# Reading swaps in a nanobody against ribosomal protein L7Ae

The target is L7Ae, a ribosomal protein from Lutispora thermophila. The site spans a helix face, neighbouring strands and loops, and residues near the C-terminus.

Target sequence: MLGMAYKAGQVVTGEDTTRNAIRKNRVKLLIIAEDASDNTKKRFINSSVYYNVPYVICLTKIEMSRSLGQKIRSVAGIIDEGIAKYLMNLVENCV

Starting nanobody: EVQLVESGGGLVQPGGSLRLSCAASGRPVSTLNVGWFRQAPGQEREFVALIYSIGGDTDYSDSAKGRFTISRDNAKNTVYLQMNSLKPEDTGVYFCAAWHYRSLIHRYWGQGTQVTVSS

In silico complex, binder last:
């Protein structure tokens, strides 16, 4: 699901890119890697709360990179609302 | 499940102070991220302050920095918002919300408490 959404342009990755997308209200669900640094987690949690974007802390960086078929990434922002809702239902067991 | 009850709102003059309380039940408040949000008439609910479950770190909106302090009393299972130097622009309904550290998909909300700052 995440890899197909990425190829369809429905996911952003990278800290700067994702932060900018959150500020522009493009992100519908924020995924933060479990093994991201504490500073990264706090920065993105704060952005999530400030801009009213739901987040989950789920997946390691390696798991996220495998799902995206890309470099090691600490965060992913889901752009499409439908995909975000679907993923939120699937990842509730990560909490 | 978590239940939240706010209290401490009221009418206060500009420059005055209020302390809001958010009493939690169902879970220890120390296991939750807790935030204060406010809503003025005709406006969307906006972030005011956040206290993290781990470490007790805090974050504030630009409008709250320097004037408001969020704190936690684990023994009373309660989170406070100390509001000093209140301005008419701070008028609104203040809500507390809580969520588990790993996810902000579902928040537990209180009923809200009215804060009015006017002469």

Numbering is sequential along each chain, with no antibody scheme applied. All structures and outcomes here are computed, so real binding may differ. Each design alters the nanobody and is compared with the baseline, the best design up to that point.

## D59E/Y101K

Asp59 in CDR2 hydrogen-bonds to target Asn46. Tyr101 in CDR3 packs against target Ile57, and its backbone bonds to target Tyr55. According to the prediction, the pair makes the binder worse at holding the target. No reliable pose emerges, and either swap could be responsible.

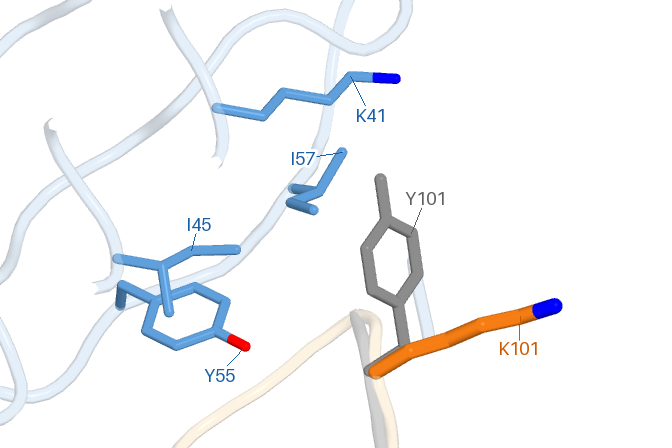
Y101K beside target Lys41, Ile45, Tyr55 and Ile57, with the old side chain gray, the new one orange and target residues blue. Here and below, any dashes link polar atoms that lie close in one sampled model; the discussion ignores those that don't recur across predictions.

## R102I

Arg102 in CDR3 pairs backbones with target Ile57 and rests on target Val95. For predicted binding, R102I is detrimental. The placement becomes uncertain, but a branched, greasy residue may suit this spot less than a long, positive one.

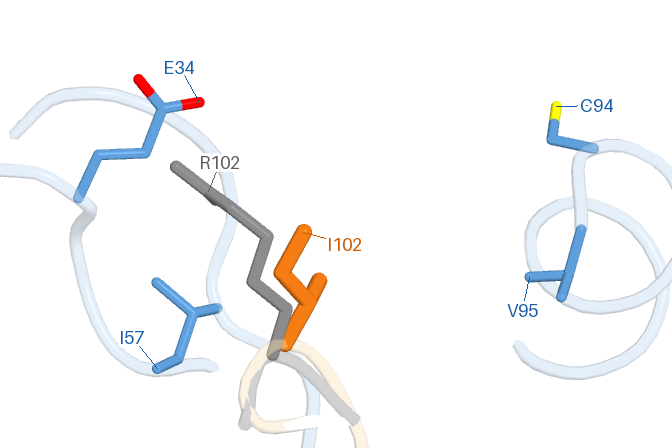
R102I with target Glu34, Ile57, Cys94 and Val95.

## L50V/S103T

Leu50 in CDR2 grazes target Ile45 and Val49, while Ser103 in CDR3 sits against target Val95. Carrying both swaps, the binder is predicted to be much weaker than the baseline. Both add branching next to the backbone, but without a trustworthy pose the cause stays open.

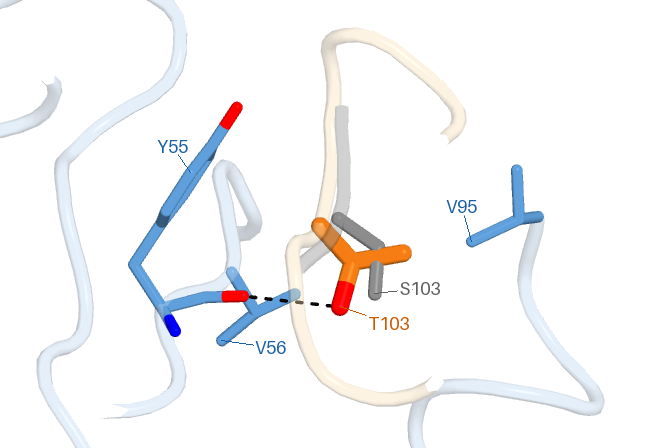
S103T with target Tyr55, Val56 and Val95.

## Y52F/I105L

Tyr52 in CDR2 lies against target Lys42 and Ile45, and Ile105 in CDR3 against target Val56 and Met88. After these swaps, the nanobody is expected to bind tighter, and this becomes the baseline. Both positions keep their partners, while binder Leu104 gains contact with target Pro54. Leucine's shape may let CDR3 settle better, though the swaps aren't separated here.

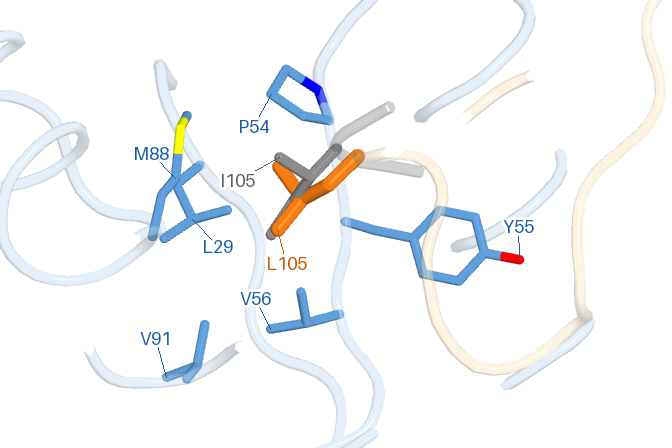
I105L among target Leu29, Pro54, Tyr55, Val56, Met88 and Val91.

## G55D

Gly55 in CDR2 has no lasting target contact. With G55D, modelled binding appears enhanced, and the swap is kept. Asp55 forms a salt bridge with target Lys42, which probably outweighs a hydrogen bond lost between binder Arg102 and target Ile57.

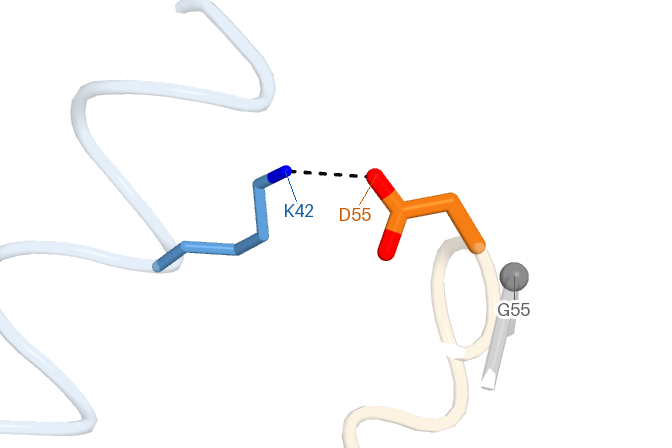
G55D with target Lys42.

## L104G

Leu104 in CDR3 covers target Val49, Pro54 and Tyr55 and pairs backbones with that tyrosine. L104G sends predicted binding downward. The backbone bond survives, but the packing goes, as does binder Arg107's hydrogen bond to target Asn52. This hydrophobic patch seems to need a side chain over it.

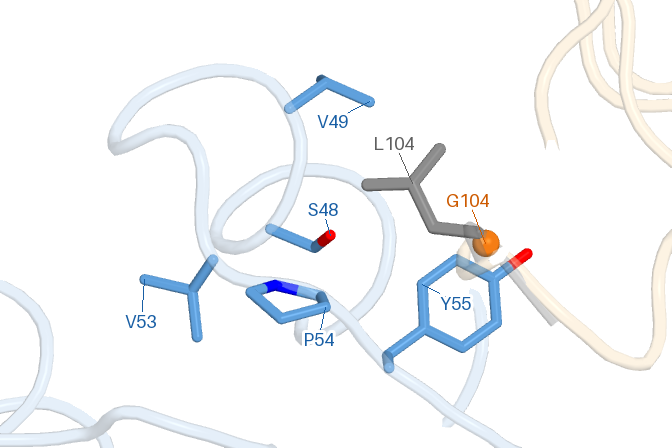
L104G with target Ser48, Val49, Val53, Pro54 and Tyr55.

## F52R/D59P

Phe52 contacts target Lys42 and Ile45, and Asp59 bonds to target Asn46. The prediction has this pair making the binder far worse at holding the target. Arg52 bonds to Asn46 but leaves Ile45 and brings positive charge close to Lys42, which loses its salt bridge to binder Asp57. Pro59 cannot keep the aspartate's hydrogen bond. Repulsion and lost contacts may both contribute.

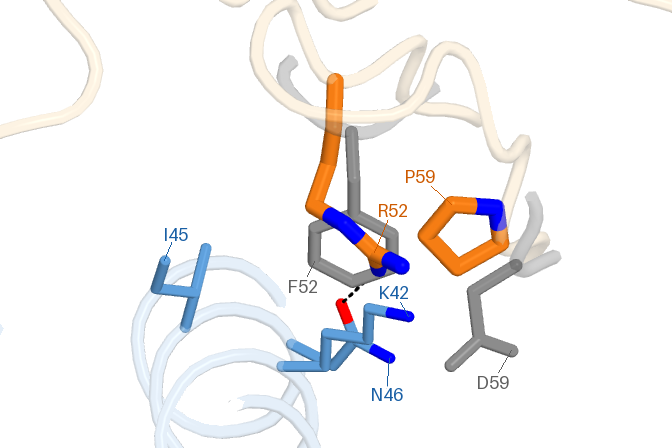
F52R/D59P with target Lys42, Ile45 and Asn46.

## S103Y/L105R

Ser103 only brushes target Tyr55, Val56 and Val95, while Leu105 packs on target Val56 and Met88. For computed binding, the combination is strongly detrimental. Tyr103 presses on both valines, and Arg105 gives up Val56 while gaining a salt bridge to target Glu92. Binder Leu104 comes off target Val49 and Pro54, suggesting that the bulkier residues displace the loop.

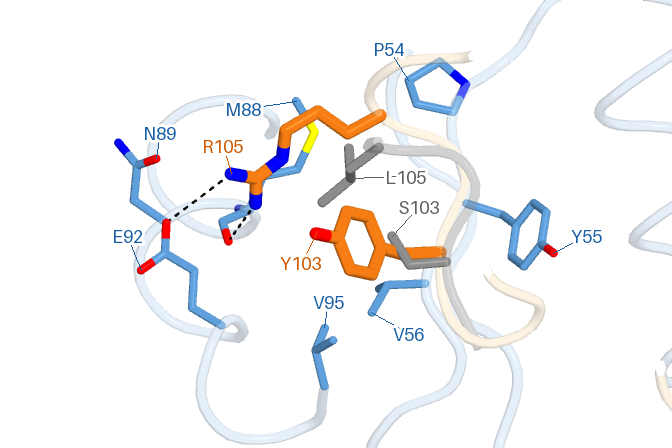
S103Y/L105R with target Pro54, Tyr55, Val56, Met88, Asn89, Glu92 and Val95.

## R102K

In this baseline, Arg102 salt-bridges target Glu34 and contacts target Ile57, Cys94 and Val95. Carrying R102K, the binder is predicted to be about as strong as before, so arginine stays. Lys102 retains only Ile57, through backbone pairing and packing, which suggests the salt bridge is dispensable.

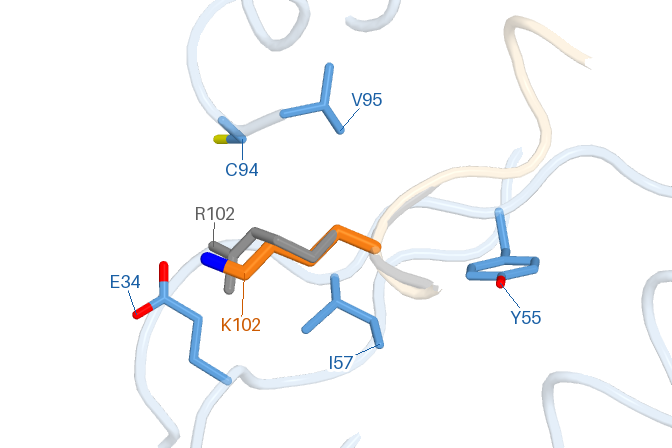
R102K with target Glu34, Tyr55, Ile57, Cys94 and Val95.

## D55Y/S103T

Asp55 salt-bridges target Lys42, and Ser103 skims target Tyr55, Val56 and Val95. After these swaps, the nanobody is expected to bind much more loosely. Binder Tyr55 merely grazes target Asp38, while Thr103 meets both valines and bonds to target Tyr55's backbone. Losing the charge pair probably hurts, and threonine may too.

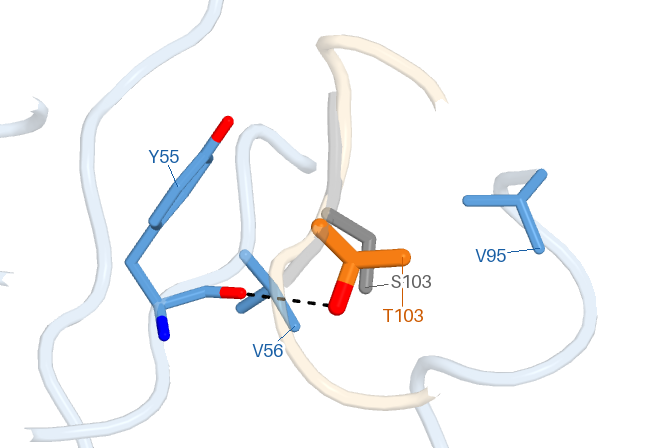
S103T with target Tyr55, Val56 and Val95.

## D57S/L104M

Asp57 in CDR2 salt-bridges target Lys42, and Leu104 covers target Val49, Pro54 and Tyr55. With both swaps, modelled binding appears enhanced, giving a new baseline. Ser57 hydrogen-bonds to Lys42, which binder Asp55 may already satisfy with charge. Met104 keeps Pro54 and Tyr55 but not Val49, so the contacts offer no obvious explanation.

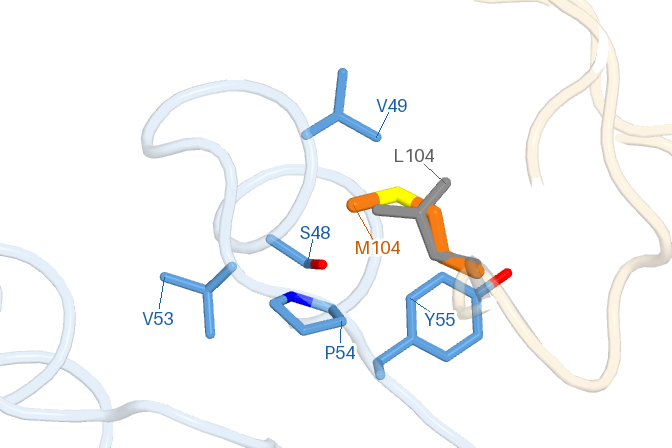
L104M with target Ser48, Val49, Val53, Pro54 and Tyr55.

## M104L

Met104 lies on target Pro54 and Tyr55. Restoring leucine, with Ser57 still in place, moves predicted binding downward. Leu104 regains target Val49, but binder Arg107 loses its bond to target Asn52. This isolates an advantage for methionine, perhaps because its flexible chain lets the loop sit more comfortably.

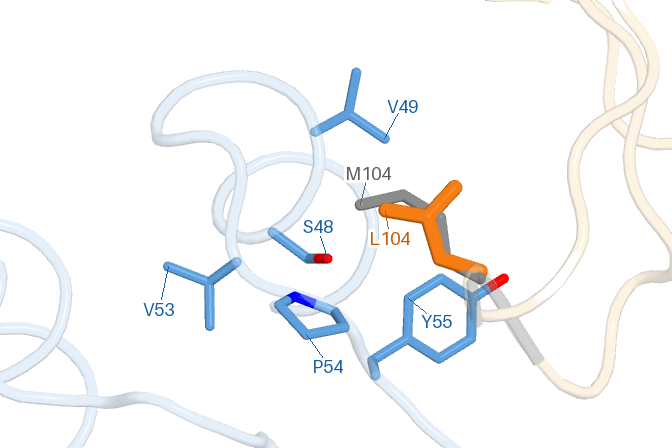
M104L with target Ser48, Val49, Val53, Pro54 and Tyr55.

## R102F/M104Y

Arg102 engages target Glu34 and Ile57, and Met104 touches target Pro54 and Tyr55. According to the prediction, these swaps weaken the binder's hold. Both backbone pairings persist, Phe102 trades the salt bridge for target Val95, and Tyr104 adds target Val49. Either ring may be too rigid for its spot.

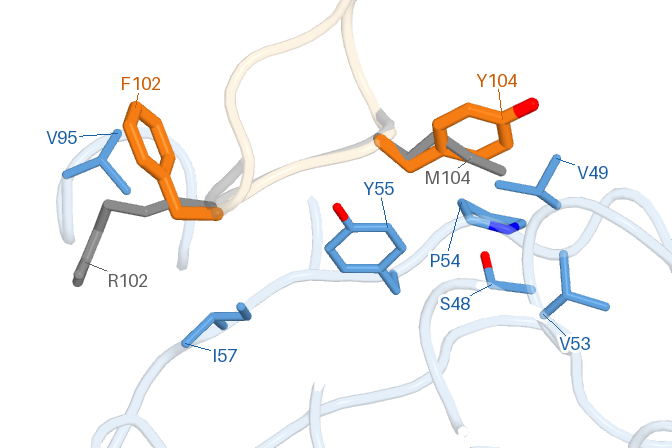
R102F/M104Y with target Ser48, Val49, Val53, Pro54, Tyr55, Ile57 and Val95.

## F52W/W99Y

Phe52 rests on target Lys42 and Ile45. Trp99 in CDR3 packs against target Val49 and Tyr55 and hydrogen-bonds to the latter. For predicted binding, the pair is severely detrimental. The complex cannot be modelled with confidence, so crowding at 52 and lost coverage at 99 are only guesses.

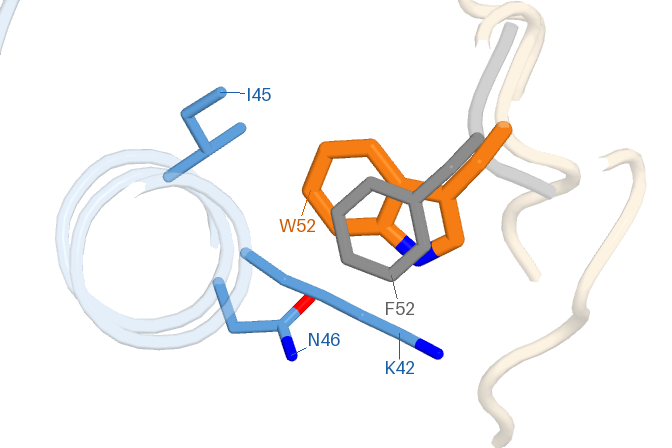
F52W with target Lys42, Ile45 and Asn46.

## S57W/S103I

Ser57 bonds to target Lys42, and Ser103 lightly touches target Tyr55 and Val56. Carrying these swaps, the binder is expected to be far weaker than the baseline. Trp57 exchanges the hydrogen bond for packing, and Ile103 reaches target Val56, Val91 and Val95. Every design that enlarges 103 fares much worse, hinting at limited room, but each also includes another swap.

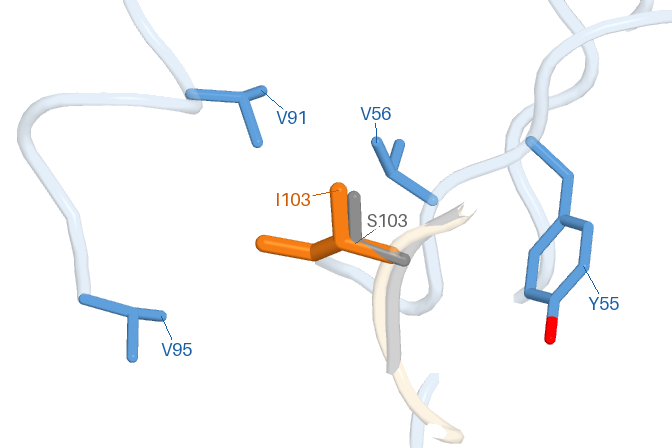
S103I with target Tyr55, Val56, Val91 and Val95.

## Y101E

Tyr101 packs against target Ile57, and its backbone bonds to target Tyr55. After Y101E, predicted binding is much as before, and tyrosine stays. Glu101 loses the packing but keeps the backbone bond, so the ring seems to contribute little.

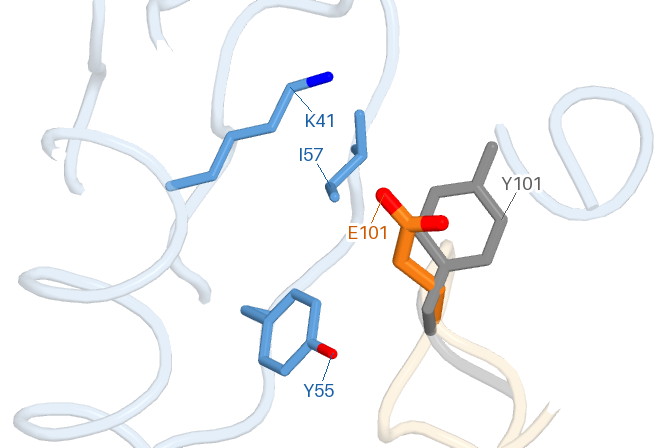
Y101E with target Lys41, Tyr55 and Ile57.

## F52Y

Phe52 sits on target Lys42 and Ile45. With F52Y, modelled binding appears unaffected, so the baseline stands. Tyr52 keeps both contacts and adds a hydrogen bond to Lys42's backbone. The ring is probably what counts, which hints that I105L drove the earlier Y52F/I105L gain.

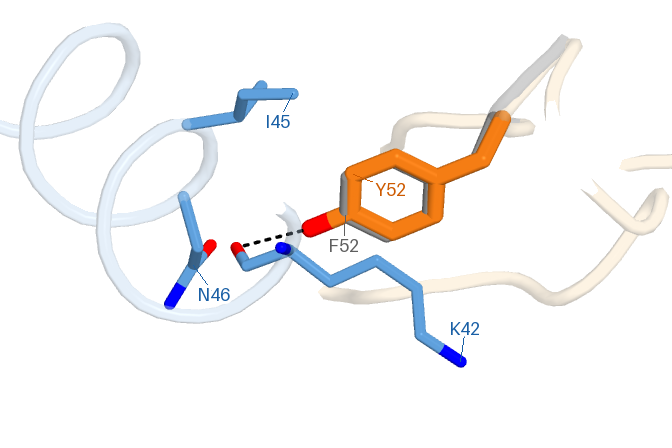
F52Y with target Lys42, Ile45 and Asn46.

## R102K with Ser57 and Met104 present

Arg102 salt-bridges target Glu34 and pairs backbones with target Ile57. R102K leaves predicted binding level and is not adopted. Lys102 drops the bridge, keeps the pairing and packs on target Ile57 and Val95. Either long, positive side chain seems adequate.

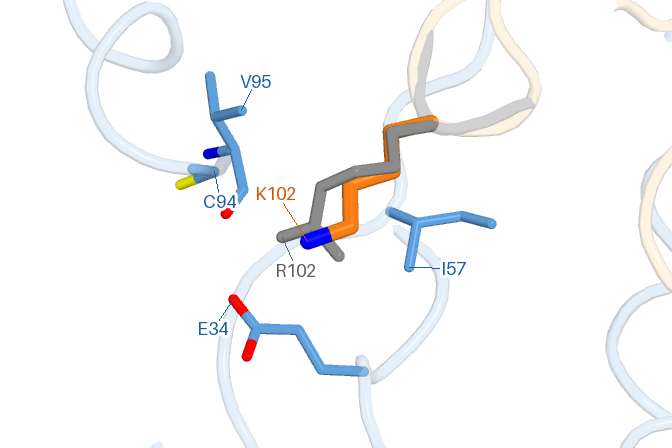
R102K with target Glu34, Ile57, Cys94 and Val95.

## L50K

Leu50 makes only glancing contact with target Ile45 and Val49. According to the prediction, L50K makes the binder better at holding the target, and it is kept. Lys50 packs along target Asn46 and Val49 and takes over the Asn46 hydrogen bond from binder Asp59. Its long stem and polar tip probably suit this mixed surface.

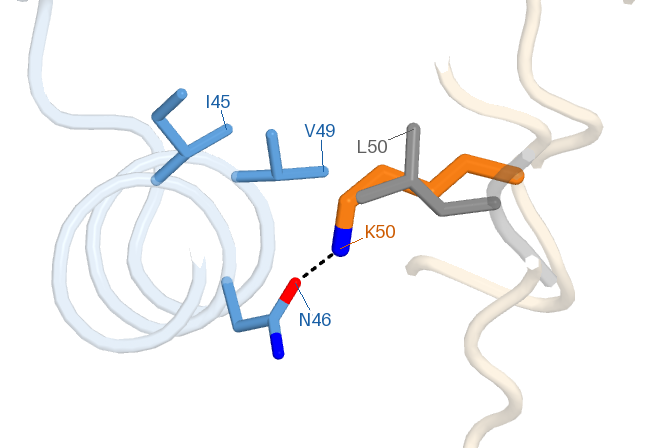
L50K with target Ile45, Asn46 and Val49.

## The resulting nanobody

The best design carries L50K/Y52F/G55D/D57S/L104M/I105L. It is predicted to bind far better than the starting nanobody, with a confidently modelled interface.

Final sequence: EVQLVESGGGLVQPGGSLRLSCAASGRPVSTLNVGWFRQAPGQEREFVAKIFSIDGSTDYSDSAKGRFTISRDNAKNTVYLQMNSLKPEDTGVYFCAAWHYRSMLHRYWGQGTQVTVSS

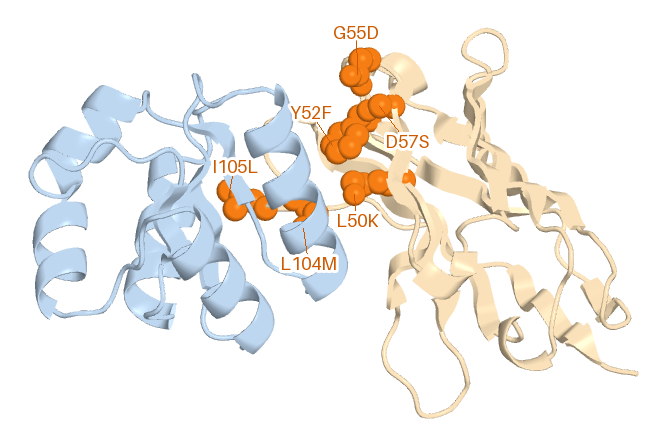
The whole final complex, with the target pale blue, the binder pale orange and side chains that differ from the start as orange spheres.

## What this target wants

Along the target's helix, the predictions favor CDR2 offering aspartate at 55 for Lys42, phenylalanine or tyrosine at 52 over Ile45, and lysine at 50 for Asn46 and Val49. Serine serves at 57. The binder's framework Phe37 and Phe47 also cover target Val49, and its Asn33 bonds to target Tyr55, though none of these is varied.

Along the target's strand, they favor keeping CDR3's backbone bonds to Tyr55 and Ile57. The preferred binder side chains are arginine or lysine at 102, methionine at 104 over target Tyr55, and leucine at 105 against target Val56 and Met88. Binder Trp99 is worth retaining, while 101 tolerates glutamate.

The predictions argue against isoleucine at 102 and glycine at 104. On the weaker evidence of paired swaps, they also discourage anything larger than serine at 103, arginine at 52 or 105, and bulky rings at 55 or 57. Extra contacts alone are a poor guide, since several designs gain them and still lose predicted binding.